# Reshaping an antibody Fv against a DUF2158 domain, one variant at a time

The target is a DUF2158 domain-containing protein from Nitrospinaceae, and the binder is an antibody Fv made of a VH and a VL chain.

Target sequence: MLCMKVKVGDCLYEPLSRNNGEVTQIINHPNGKLVTVRWRVDDFPPHDTEHFYSKLIKSIKKGELEYSPGPDNQPH

Starting design: VH: QVQLQESGGGLVQPRGSLKLSCAASGFTFSDYVMNWVRQAPGKGLEWVARIKYKKYNYATYYADSVRDRFTISRDDSQSMLYLQMNNLKTEDTGIYYCVRGMGEDKKQYWGQGTTLTVSS VL: DIQLTQSPSSLAVSAGEKVTMNCKSSQNILGEHDGKNYLAWYRQKPGQSPKLLIYWASTRASGVPDRFTGSGSGTDFTLTISSVQAEDLAVYYCKQMFSGSTFGGGTKLEIK

Here is the predicted structure of the unmutated complex.
Amino acid sequence: MLCMKVKVGDCLYEPLSRNNGEVTQIINHPNGKLVTVRWRVDDFPPHDTEHFYSKLIKSIKKGELEYSPGPDNQPH
Amino acid sequence: QVQLQESGGGLVQPRGSLKLSCAASGFTFSDYVMNWVRQAPGKGLEWVARIKYKKYNYATYYADSVRDRFTISRDDSQSMLYLQMNNLKTEDTGIYYCVRGMGEDKKQYWGQGTTLTVSS
Amino acid sequence: DIQLTQSPSSLAVSAGEKVTMNCKSSQNILGEHDGKNYLAWYRQKPGQSPKLLIYWASTRASGVPDRFTGSGSGTDFTLTISSVQAEDLAVYYCKQMFSGSTFGGGTKLEIK
């Protein structure tokens, strides 16, 4: 089982809404890492959401979000 | 200043073809989602097609009414948006607007429109 | 595609009156991970291109007077004009952007 590691610059996609997101920040917090995602909805301004890292990983494992490495984070 | 200028409209017979153009200026065209929206005479608005930009592999989306007949495309080097329309029907008659999606500036821009008439 | 049903199809009011118009979506357009309603409102004055009034169901676009208020969530949305002015004579459209894009059929507002 591959251990998933989300990094700044990685991409998210929400299939239900066809919404594209990018991880713009990850910071340490006493209750766990916080991940900022910037969403780009067609014809709406970009907007940010914050997620606990563990909750974001759960959403990806459930298939509610699709994850792909960003251009600078691709495996060699 | 953001400007969108549609052109290429005209009179066409049913089953004919026509290509619309939209010249964009005043913003970084390659960073924006672009759309075509149409309006038949005396009728409401109908979204026609959307094209994303390079980051999203230029993904395209079409209304069911035009799927397989219309092709949206863009030329980022010339800041041009296009709509190739084939197998035209009388119900395709209307004003076609070029529309820039919103970005960080939180503004949406529409062109003045170009008129297509499909008539025998 | 998601269907949007607007009501009423037309109405006429006197200047200064309050106007309410509705938009109903055939499916929920509330985003699961961002809590945003993927609905916008547009105004099209006679002979003009449409203009964005409201996005995310309730956020006014730049330069839009505060007499315009968008509300609702999920499937039921409302545009309210608190004190109609003569310049508000137009057709008003809702638009969803949750999956593709769809416009409603429009509500025509006339000023007596």

Every structure and every binding outcome described here is computed by a model; none has been measured.

## 1. VL S101A

The first variant carries one swap, S101A in CDR-L3 of VL, counting residues sequentially along each chain. Against the parent, here the starting design, it is predicted to be neutral, so the parent stays.

In the parent, S101 makes only a light contact with D43 of the target. A101 makes no lasting contact at all. Elsewhere, VH E104 loses its salt bridge with target R40. The small side chain at 101 had little to lose, which probably explains why removing its hydroxyl matters so little here.

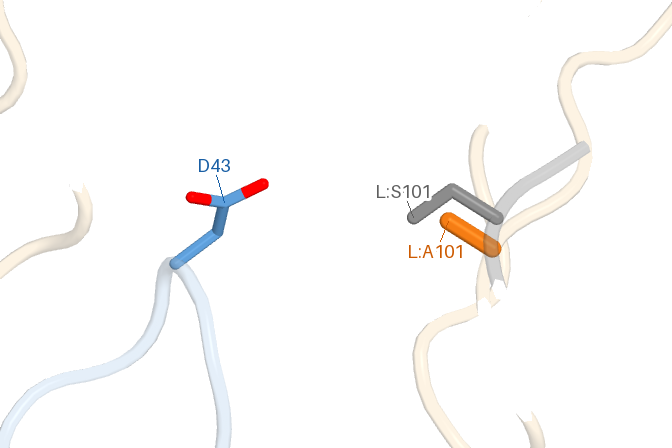
Close-up of VL S101A beside target D43, with the old side chain in gray, the new one in orange and the target in blue. Only one of the repeated predictions is pictured each time, with dashes for its possible hydrogen bonds; the text goes by what most predictions agree on, which may be fewer bonds.

## 2. VH K106I + VL M97R

This variant joins K106I in CDR-H3 to M97R in CDR-L3. The pair is computed to be neutral, and the parent is unchanged.

At VH 106, lysine and isoleucine both pack against target P45. At VL 97 the change is greater: M97 packs against D42, D43 and F44, while R97 keeps D42 and F44, adds a salt bridge with D42, and hydrogen-bonds to N19 and to the backbone of S17. In exchange, VL H33 no longer packs on L65, nor VL F98 on S17. New polar contacts may simply be offsetting lost packing.

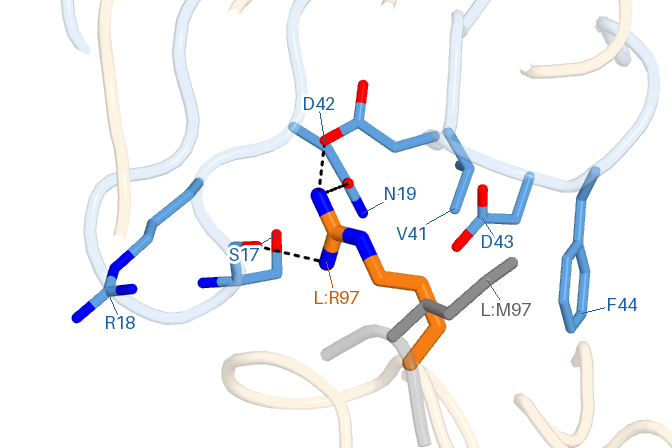
Close-up of VL M97R with target residues S17, R18, N19, V41, D42, D43 and F44.

## 3. VH M102F + VL F98N

Here M102F in CDR-H3 is paired with F98N in CDR-L3. The variant performs about as well as the parent in silico, so nothing is carried forward.

F102 packs on the same three target residues as M102 did: D43, F44 and P45. On VL, F98 packs against L16 and S17, whereas N98 only grazes them. One hydrophobic side chain replacing another at VH 102 plausibly preserves that patch, but with two swaps made together, a small gain at one position could hide a small loss at the other.

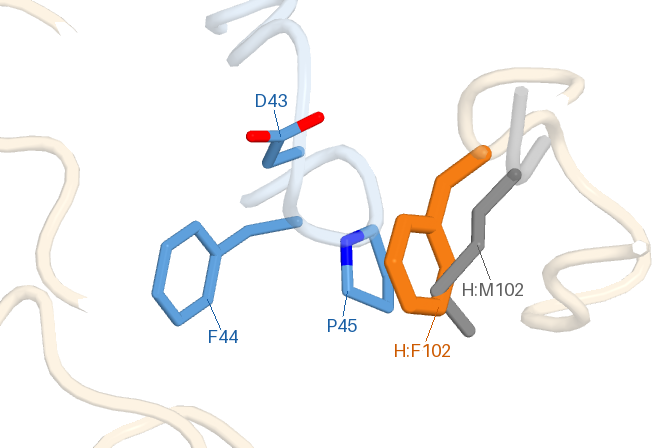
Close-up of VH M102F with target residues D43, F44 and P45.

## 4. VH K52R + VL G100L

The next variant combines K52R in CDR-H2 with G100L in CDR-L3. It is predicted to strengthen binding, and becomes the new parent.

K52 makes a hydrogen bond to target N20. R52 instead forms a salt bridge with D42, packs against it, and hydrogen-bonds to the backbone of R18. On the other chain, G100 has only a slight contact with R18, while L100 packs on it. VH M102 also gains a backbone-to-backbone hydrogen bond with D43. Arginine's positive charge suits the acidic D42, but the gain belongs to the pair, and this variant cannot divide it.

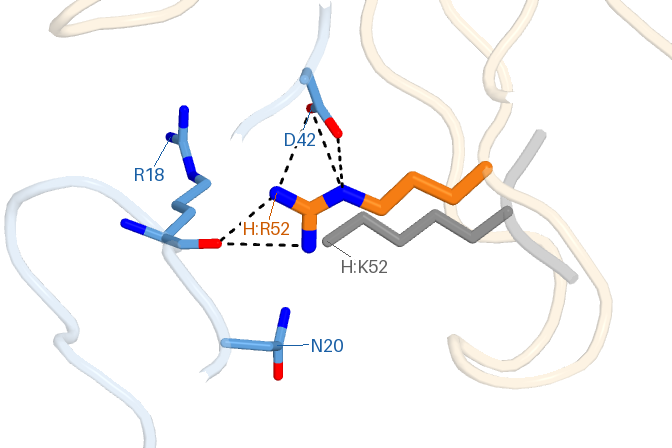
Close-up of VH K52R with target residues R18, N20 and D42.

## 5. VH R50W + VH G101P + VL Y38E

Three swaps arrive together: R50W in CDR-H2, G101P in CDR-H3 and Y38E in CDR-L1. The variant is predicted to weaken binding severely, and the parent is kept.

In the parent, R50 forms salt bridges with D42 and D43, G101 lies lightly against D43, and Y38 hydrogen-bonds to N19 while packing on V41 and F44. The model cannot place the variant reliably on the target, so its new contacts cannot be read. Losing a positive charge beside two aspartates is one likely contributor, but the three swaps cannot be separated.

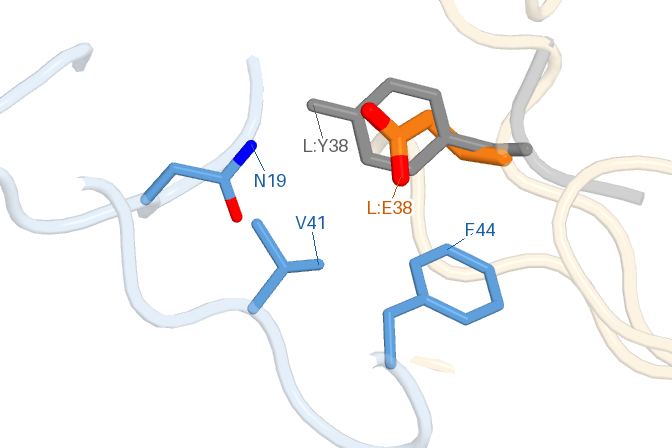
Close-up of VL Y38E with target residues N19, V41 and F44.

## 6. VH M102Y + VL Y55F

This variant places tyrosine at VH 102 in CDR-H3 and phenylalanine at VL 55, a framework position. It underperforms the parent in silico and is not carried forward.

Y102 still packs on D43, F44 and P45, as M102 did, but the backbone hydrogen bond between VH 102 and D43 is gone. F55 keeps the packing of Y55 on F44 and P45. Nearby, VH K106 stops packing on P45, while VL Y38 begins to pack on N19. The lost hydrogen bond may contribute, though the contacts do not settle which swap is responsible.

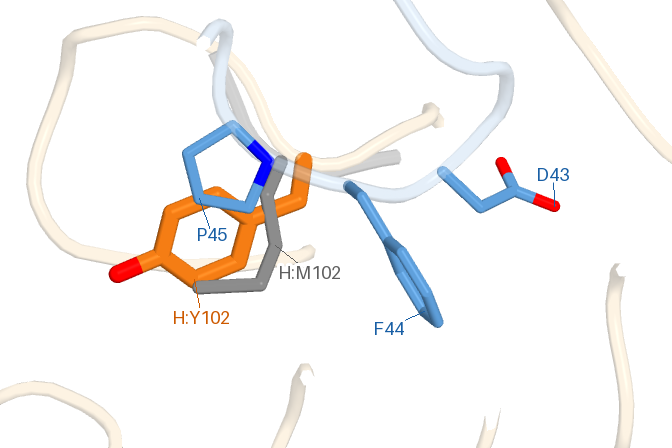
Close-up of VH M102Y with target residues D43, F44 and P45.

## 7. VL L39E + VL S99R

Both swaps are on VL: L39E in CDR-L1 and S99R in CDR-L3. Together they are predicted to be neutral, leaving the parent in place.

Neither position leans heavily on the target. Residue 39 has a slight contact with F44 as leucine and as glutamate. S99 lies lightly against R18, while R99 shifts to an equally light touch on L16. VH K55 loses its salt bridge with E22, without a visible cost in the prediction. Such sparse contacts probably leave both positions tolerant.

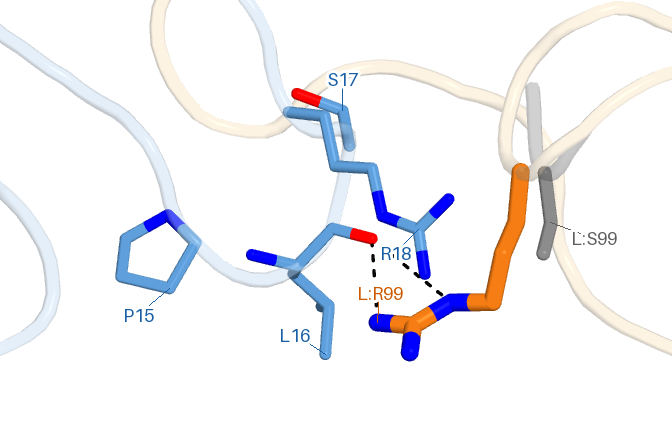
Close-up of VL S99R with target residues P15, L16, S17 and R18.

## 8. VL L100F

A single swap, L100F, revisits the CDR-L3 position that was glycine in the starting design. The computed outcome is level with the parent, which remains L100.

Leucine and phenylalanine both pack on R18 of the target, and with phenylalanine in place the neighboring S99 gains a hydrogen bond to R18. The likeliest reading is that either hydrophobic side chain can cover R18, and that the aromatic ring brings no clear extra benefit.

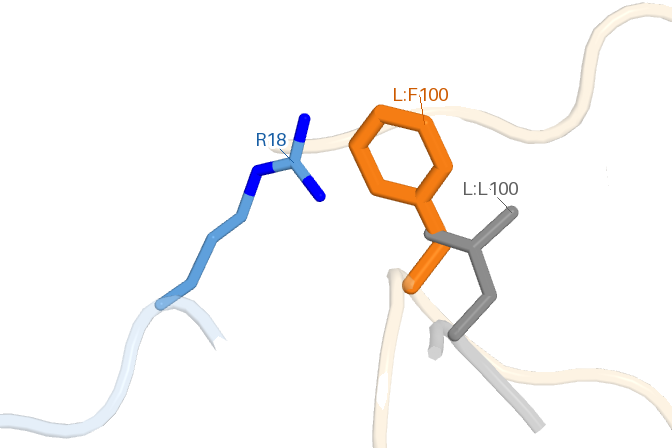
Close-up of VL L100F with target residue R18.

## 9. VH Q108E + VL E32R

Q108E in CDR-H3 is joined by E32R in CDR-L1. The variant is computed to be favorable and becomes the parent.

E32 sits near target residues E14 and E64, all three negatively charged. R32 reverses the binder's charge and forms a salt bridge with E64. VL H33 also begins to pack on S59, and VL Y38 on S17. At VH 108, a light contact with D43 disappears, and VL K95 loses its salt bridge with that same aspartate. Replacing repulsion with attraction at VL 32 is a plausible source of the gain, although Q108E was never tested apart from it.

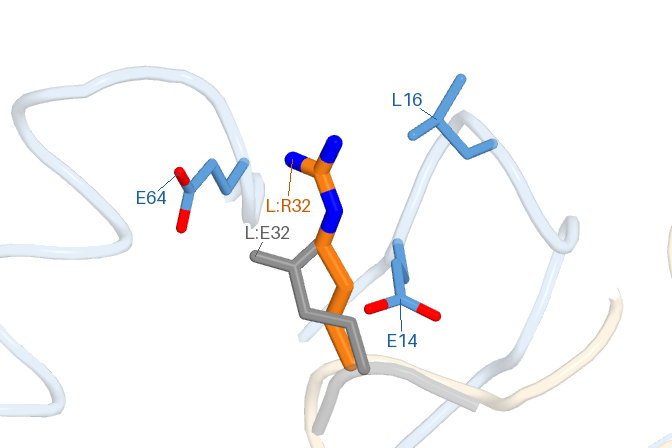
Close-up of VL E32R with target residues E14, L16 and E64.

## 10. VL M97A

This variant returns to VL 97 in CDR-L3 with the single swap M97A. It is predicted to be beneficial, and A97 is carried forward in the new parent.

M97 packs on D42, D43 and F44; A97 keeps only F44. Other contacts shift around it: VL K95 regains its salt bridge with D43, VH E104 gains one with R38, and VL Y38 packs on N19 but leaves S17. VH R52 no longer packs on D42, though its salt bridge there remains. The smaller side chain may leave room for charged neighbors to pair with the target.

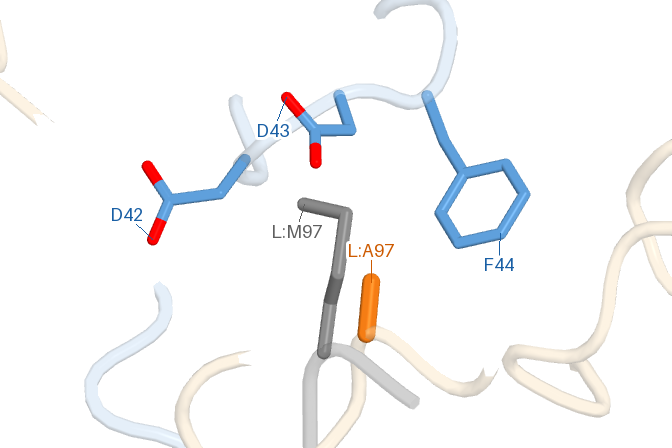
Close-up of VL M97A with target residues D42, D43 and F44.

## 11. VH R52I

One swap, R52I, replaces the CDR-H2 arginine that entered with G100L. The variant is predicted to be strongly deleterious, so the parent keeps R52.

R52 forms a salt bridge with D42 and hydrogen-bonds to the backbone of R18. I52 has no stable contact with the target. VH E104 also loses its salt bridge with R40, and VL Y38 its packing on N19, while VH Y53 now packs on R40. Isoleucine has neither charge nor hydrogen-bonding groups in its side chain, so it cannot replace what arginine did. With a single swap, the predicted loss traces to this position.

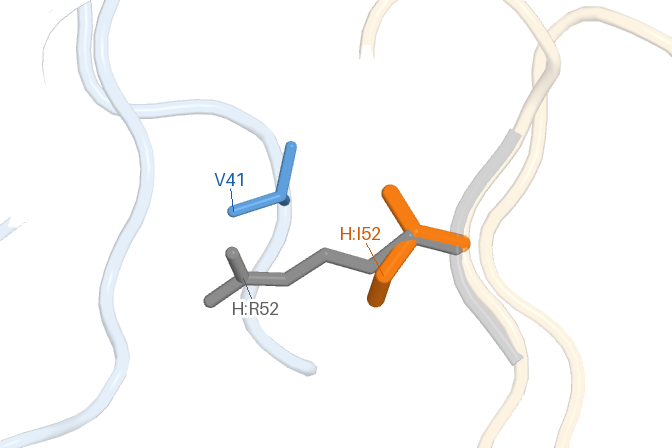
Close-up of VH R52I near target V41, with the old binder laid onto the new pose.

## 12. VH G101F

G101F places an aromatic ring in CDR-H3, again as a lone swap. It outperforms the parent in silico and replaces it.

G101 has only a slight contact with D43, whereas F101 packs on it. VL K95 and VL A97 now pack on D43 too, and VH V33 packs on D42. There are losses as well: VH N35 gives up its hydrogen bond to D43, and VH M102 its packing there. Glycine has no side chain to offer, so the added bulk probably helps fill the surface around the aspartates.

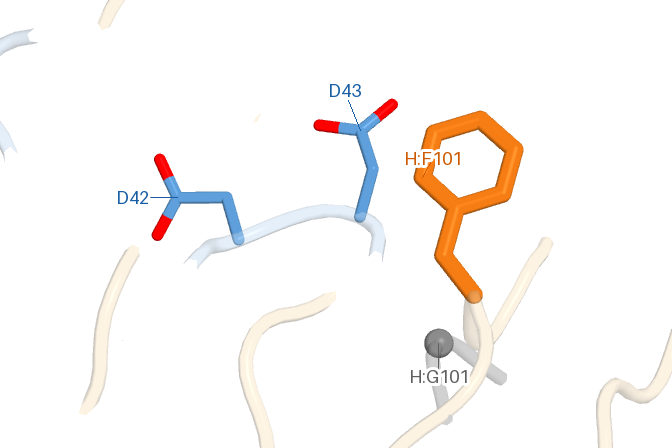
Close-up of VH G101F with target residues D42 and D43.

## 13. VL S101L

Position 101 of CDR-L3 returns, this time with leucine in the single swap S101L. The variant is predicted to weaken binding, and the parent retains S101.

In this parent, S101 hydrogen-bonds to D43, a stronger contact than it had in the starting design. L101 only skims the aspartate. VH R52 loses its hydrogen bond to the backbone of R18, and VH Y61 its packing on R18, while VH M102 gains packing on F44. A nonpolar side chain cannot replace serine's hydrogen bond to an acidic residue, which likely accounts for part of the loss.

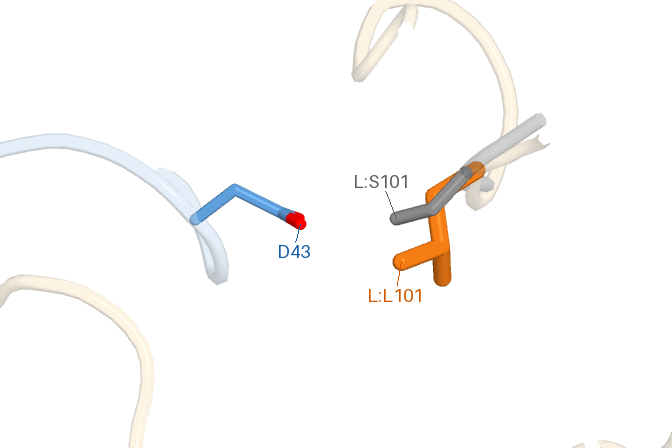
Close-up of VL S101L with target residue D43.

## 14. VL L30I + VL F98L + VL S101L

The same S101L now comes with L30I in CDR-L1 and F98L in CDR-L3. This combination is computed to be favorable and becomes the parent.

Residue 30 has no stable contact with the target before or after. F98 packs on L16, while L98 lies lightly against L16 and S17. As before, L101 gives up the hydrogen bond to D43. VL H33 gains one to S59, and VH M102 packs on F44. These contacts do not clearly explain why leucine at 101 is unfavorable alone yet acceptable here; the benefit belongs to the set.

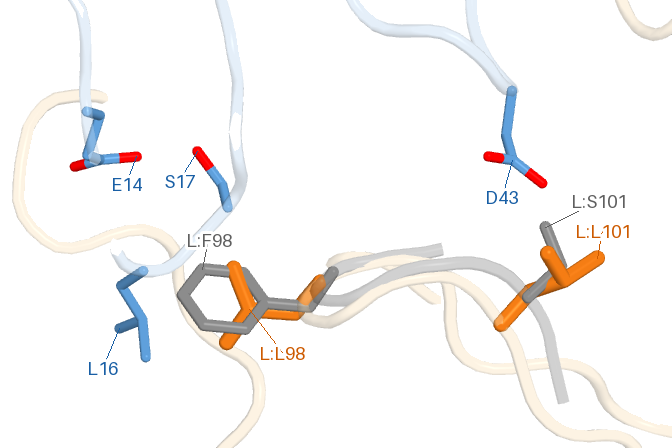
Close-up of VL F98L and S101L with target residues E14, L16, S17 and D43.

## 15. VL L39E + VL L100E

L39E in CDR-L1 reappears, now paired with L100E in CDR-L3. The variant is predicted to be deleterious, and the parent holds.

E39 stays in slight contact with F44, just as L39 does. At 100, packing on R18 gives way to a salt bridge with the same residue. That looks like a sensible charge match, yet the prediction worsens. VH M102 loses its backbone hydrogen bond with D43, and VL K95 its packing there. Added negative charge near the target's acidic residues may be a cost, but the two swaps are not separated.

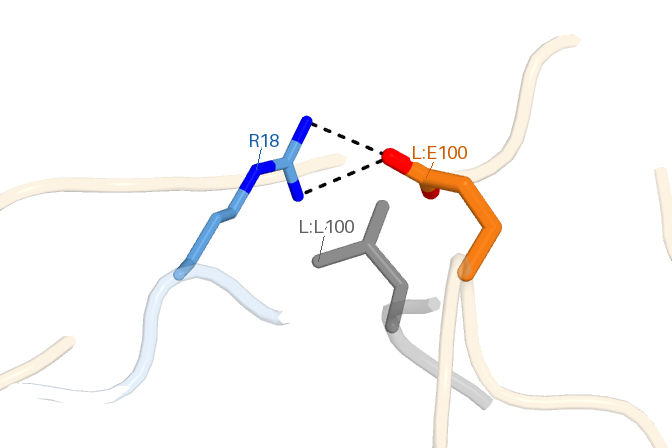
Close-up of VL L100E with target residue R18.

## 16. VL Y38N

The swap Y38N revisits CDR-L1, this time alone. It underperforms in silico, so Y38 stays in the parent.

Y38 hydrogen-bonds to N19 and packs on V41 and F44. N38 keeps only the packing on F44. VL W56 gains packing on P45, but VH M102 loses its backbone hydrogen bond with D43. Asparagine is polar but small and lacks an aromatic ring, so it probably cannot cover the hydrophobic surface that tyrosine reaches.

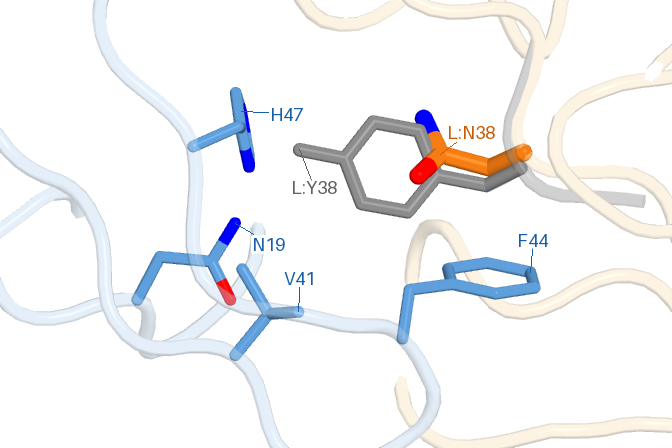
Close-up of VL Y38N with target residues N19, V41, F44 and H47.

## The best design

The best design is the variant with L30I, F98L and S101L, built on all the swaps carried forward before it. Its predicted advantage over the starting design is large.

Best design: VH: QVQLQESGGGLVQPRGSLKLSCAASGFTFSDYVMNWVRQAPGKGLEWVARIRYKKYNYATYYADSVRDRFTISRDDSQSMLYLQMNNLKTEDTGIYYCVRFMGEDKKEYWGQGTTLTVSS VL: DIQLTQSPSSLAVSAGEKVTMNCKSSQNIIGRHDGKNYLAWYRQKPGQSPKLLIYWASTRASGVPDRFTGSGSGTDFTLTISSVQAEDLAVYYCKQALSLLTFGGGTKLEIK

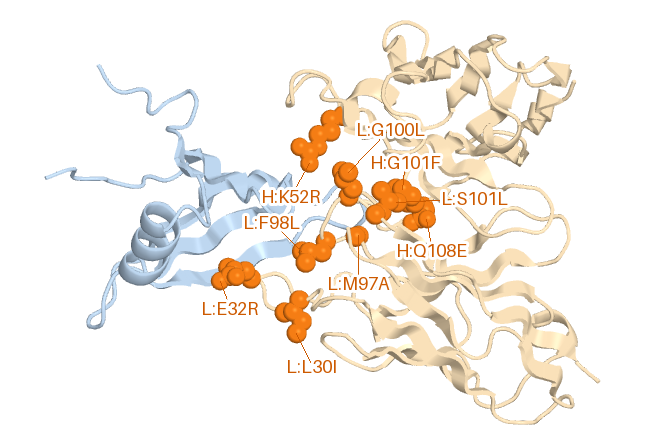
The whole complex, target in pale blue and binder in pale orange, with side chains that differ from the starting design shown as orange spheres.

## What this target wants from a binder

The predictions favor positive charge against the target's acidic D42, D43 and E64. VH R52 has the clearest support, since isoleucine there is strongly unfavorable by itself. VH R50 and VL K95 also pair with the aspartates, though K95 was never varied and R50 only within a failed triple. VL R32 suits E64, with the caveat that it arrived alongside Q108E.

Around F44 and P45, the predictions favor hydrophobic and aromatic cover. VL Y38 matters on its own evidence, while VL Y55 and W56 contribute packing. VH M102 fits here too; phenylalanine is tolerated in a pair, and tyrosine appears in a pair that does worse.

Size matters near the aspartates. Phenylalanine at VH 101 and alanine at VL 97 are each favorable alone. At VL 100, leucine or phenylalanine covers R18, while glutamate appears only in an unfavorable pair. VL 101 depends on context: alanine was neutral early on, and leucine was harmful alone but part of a favorable trio.

What to avoid, then, is removing the charge at VH 52, shrinking VL Y38, or assuming that any new salt bridge is an improvement.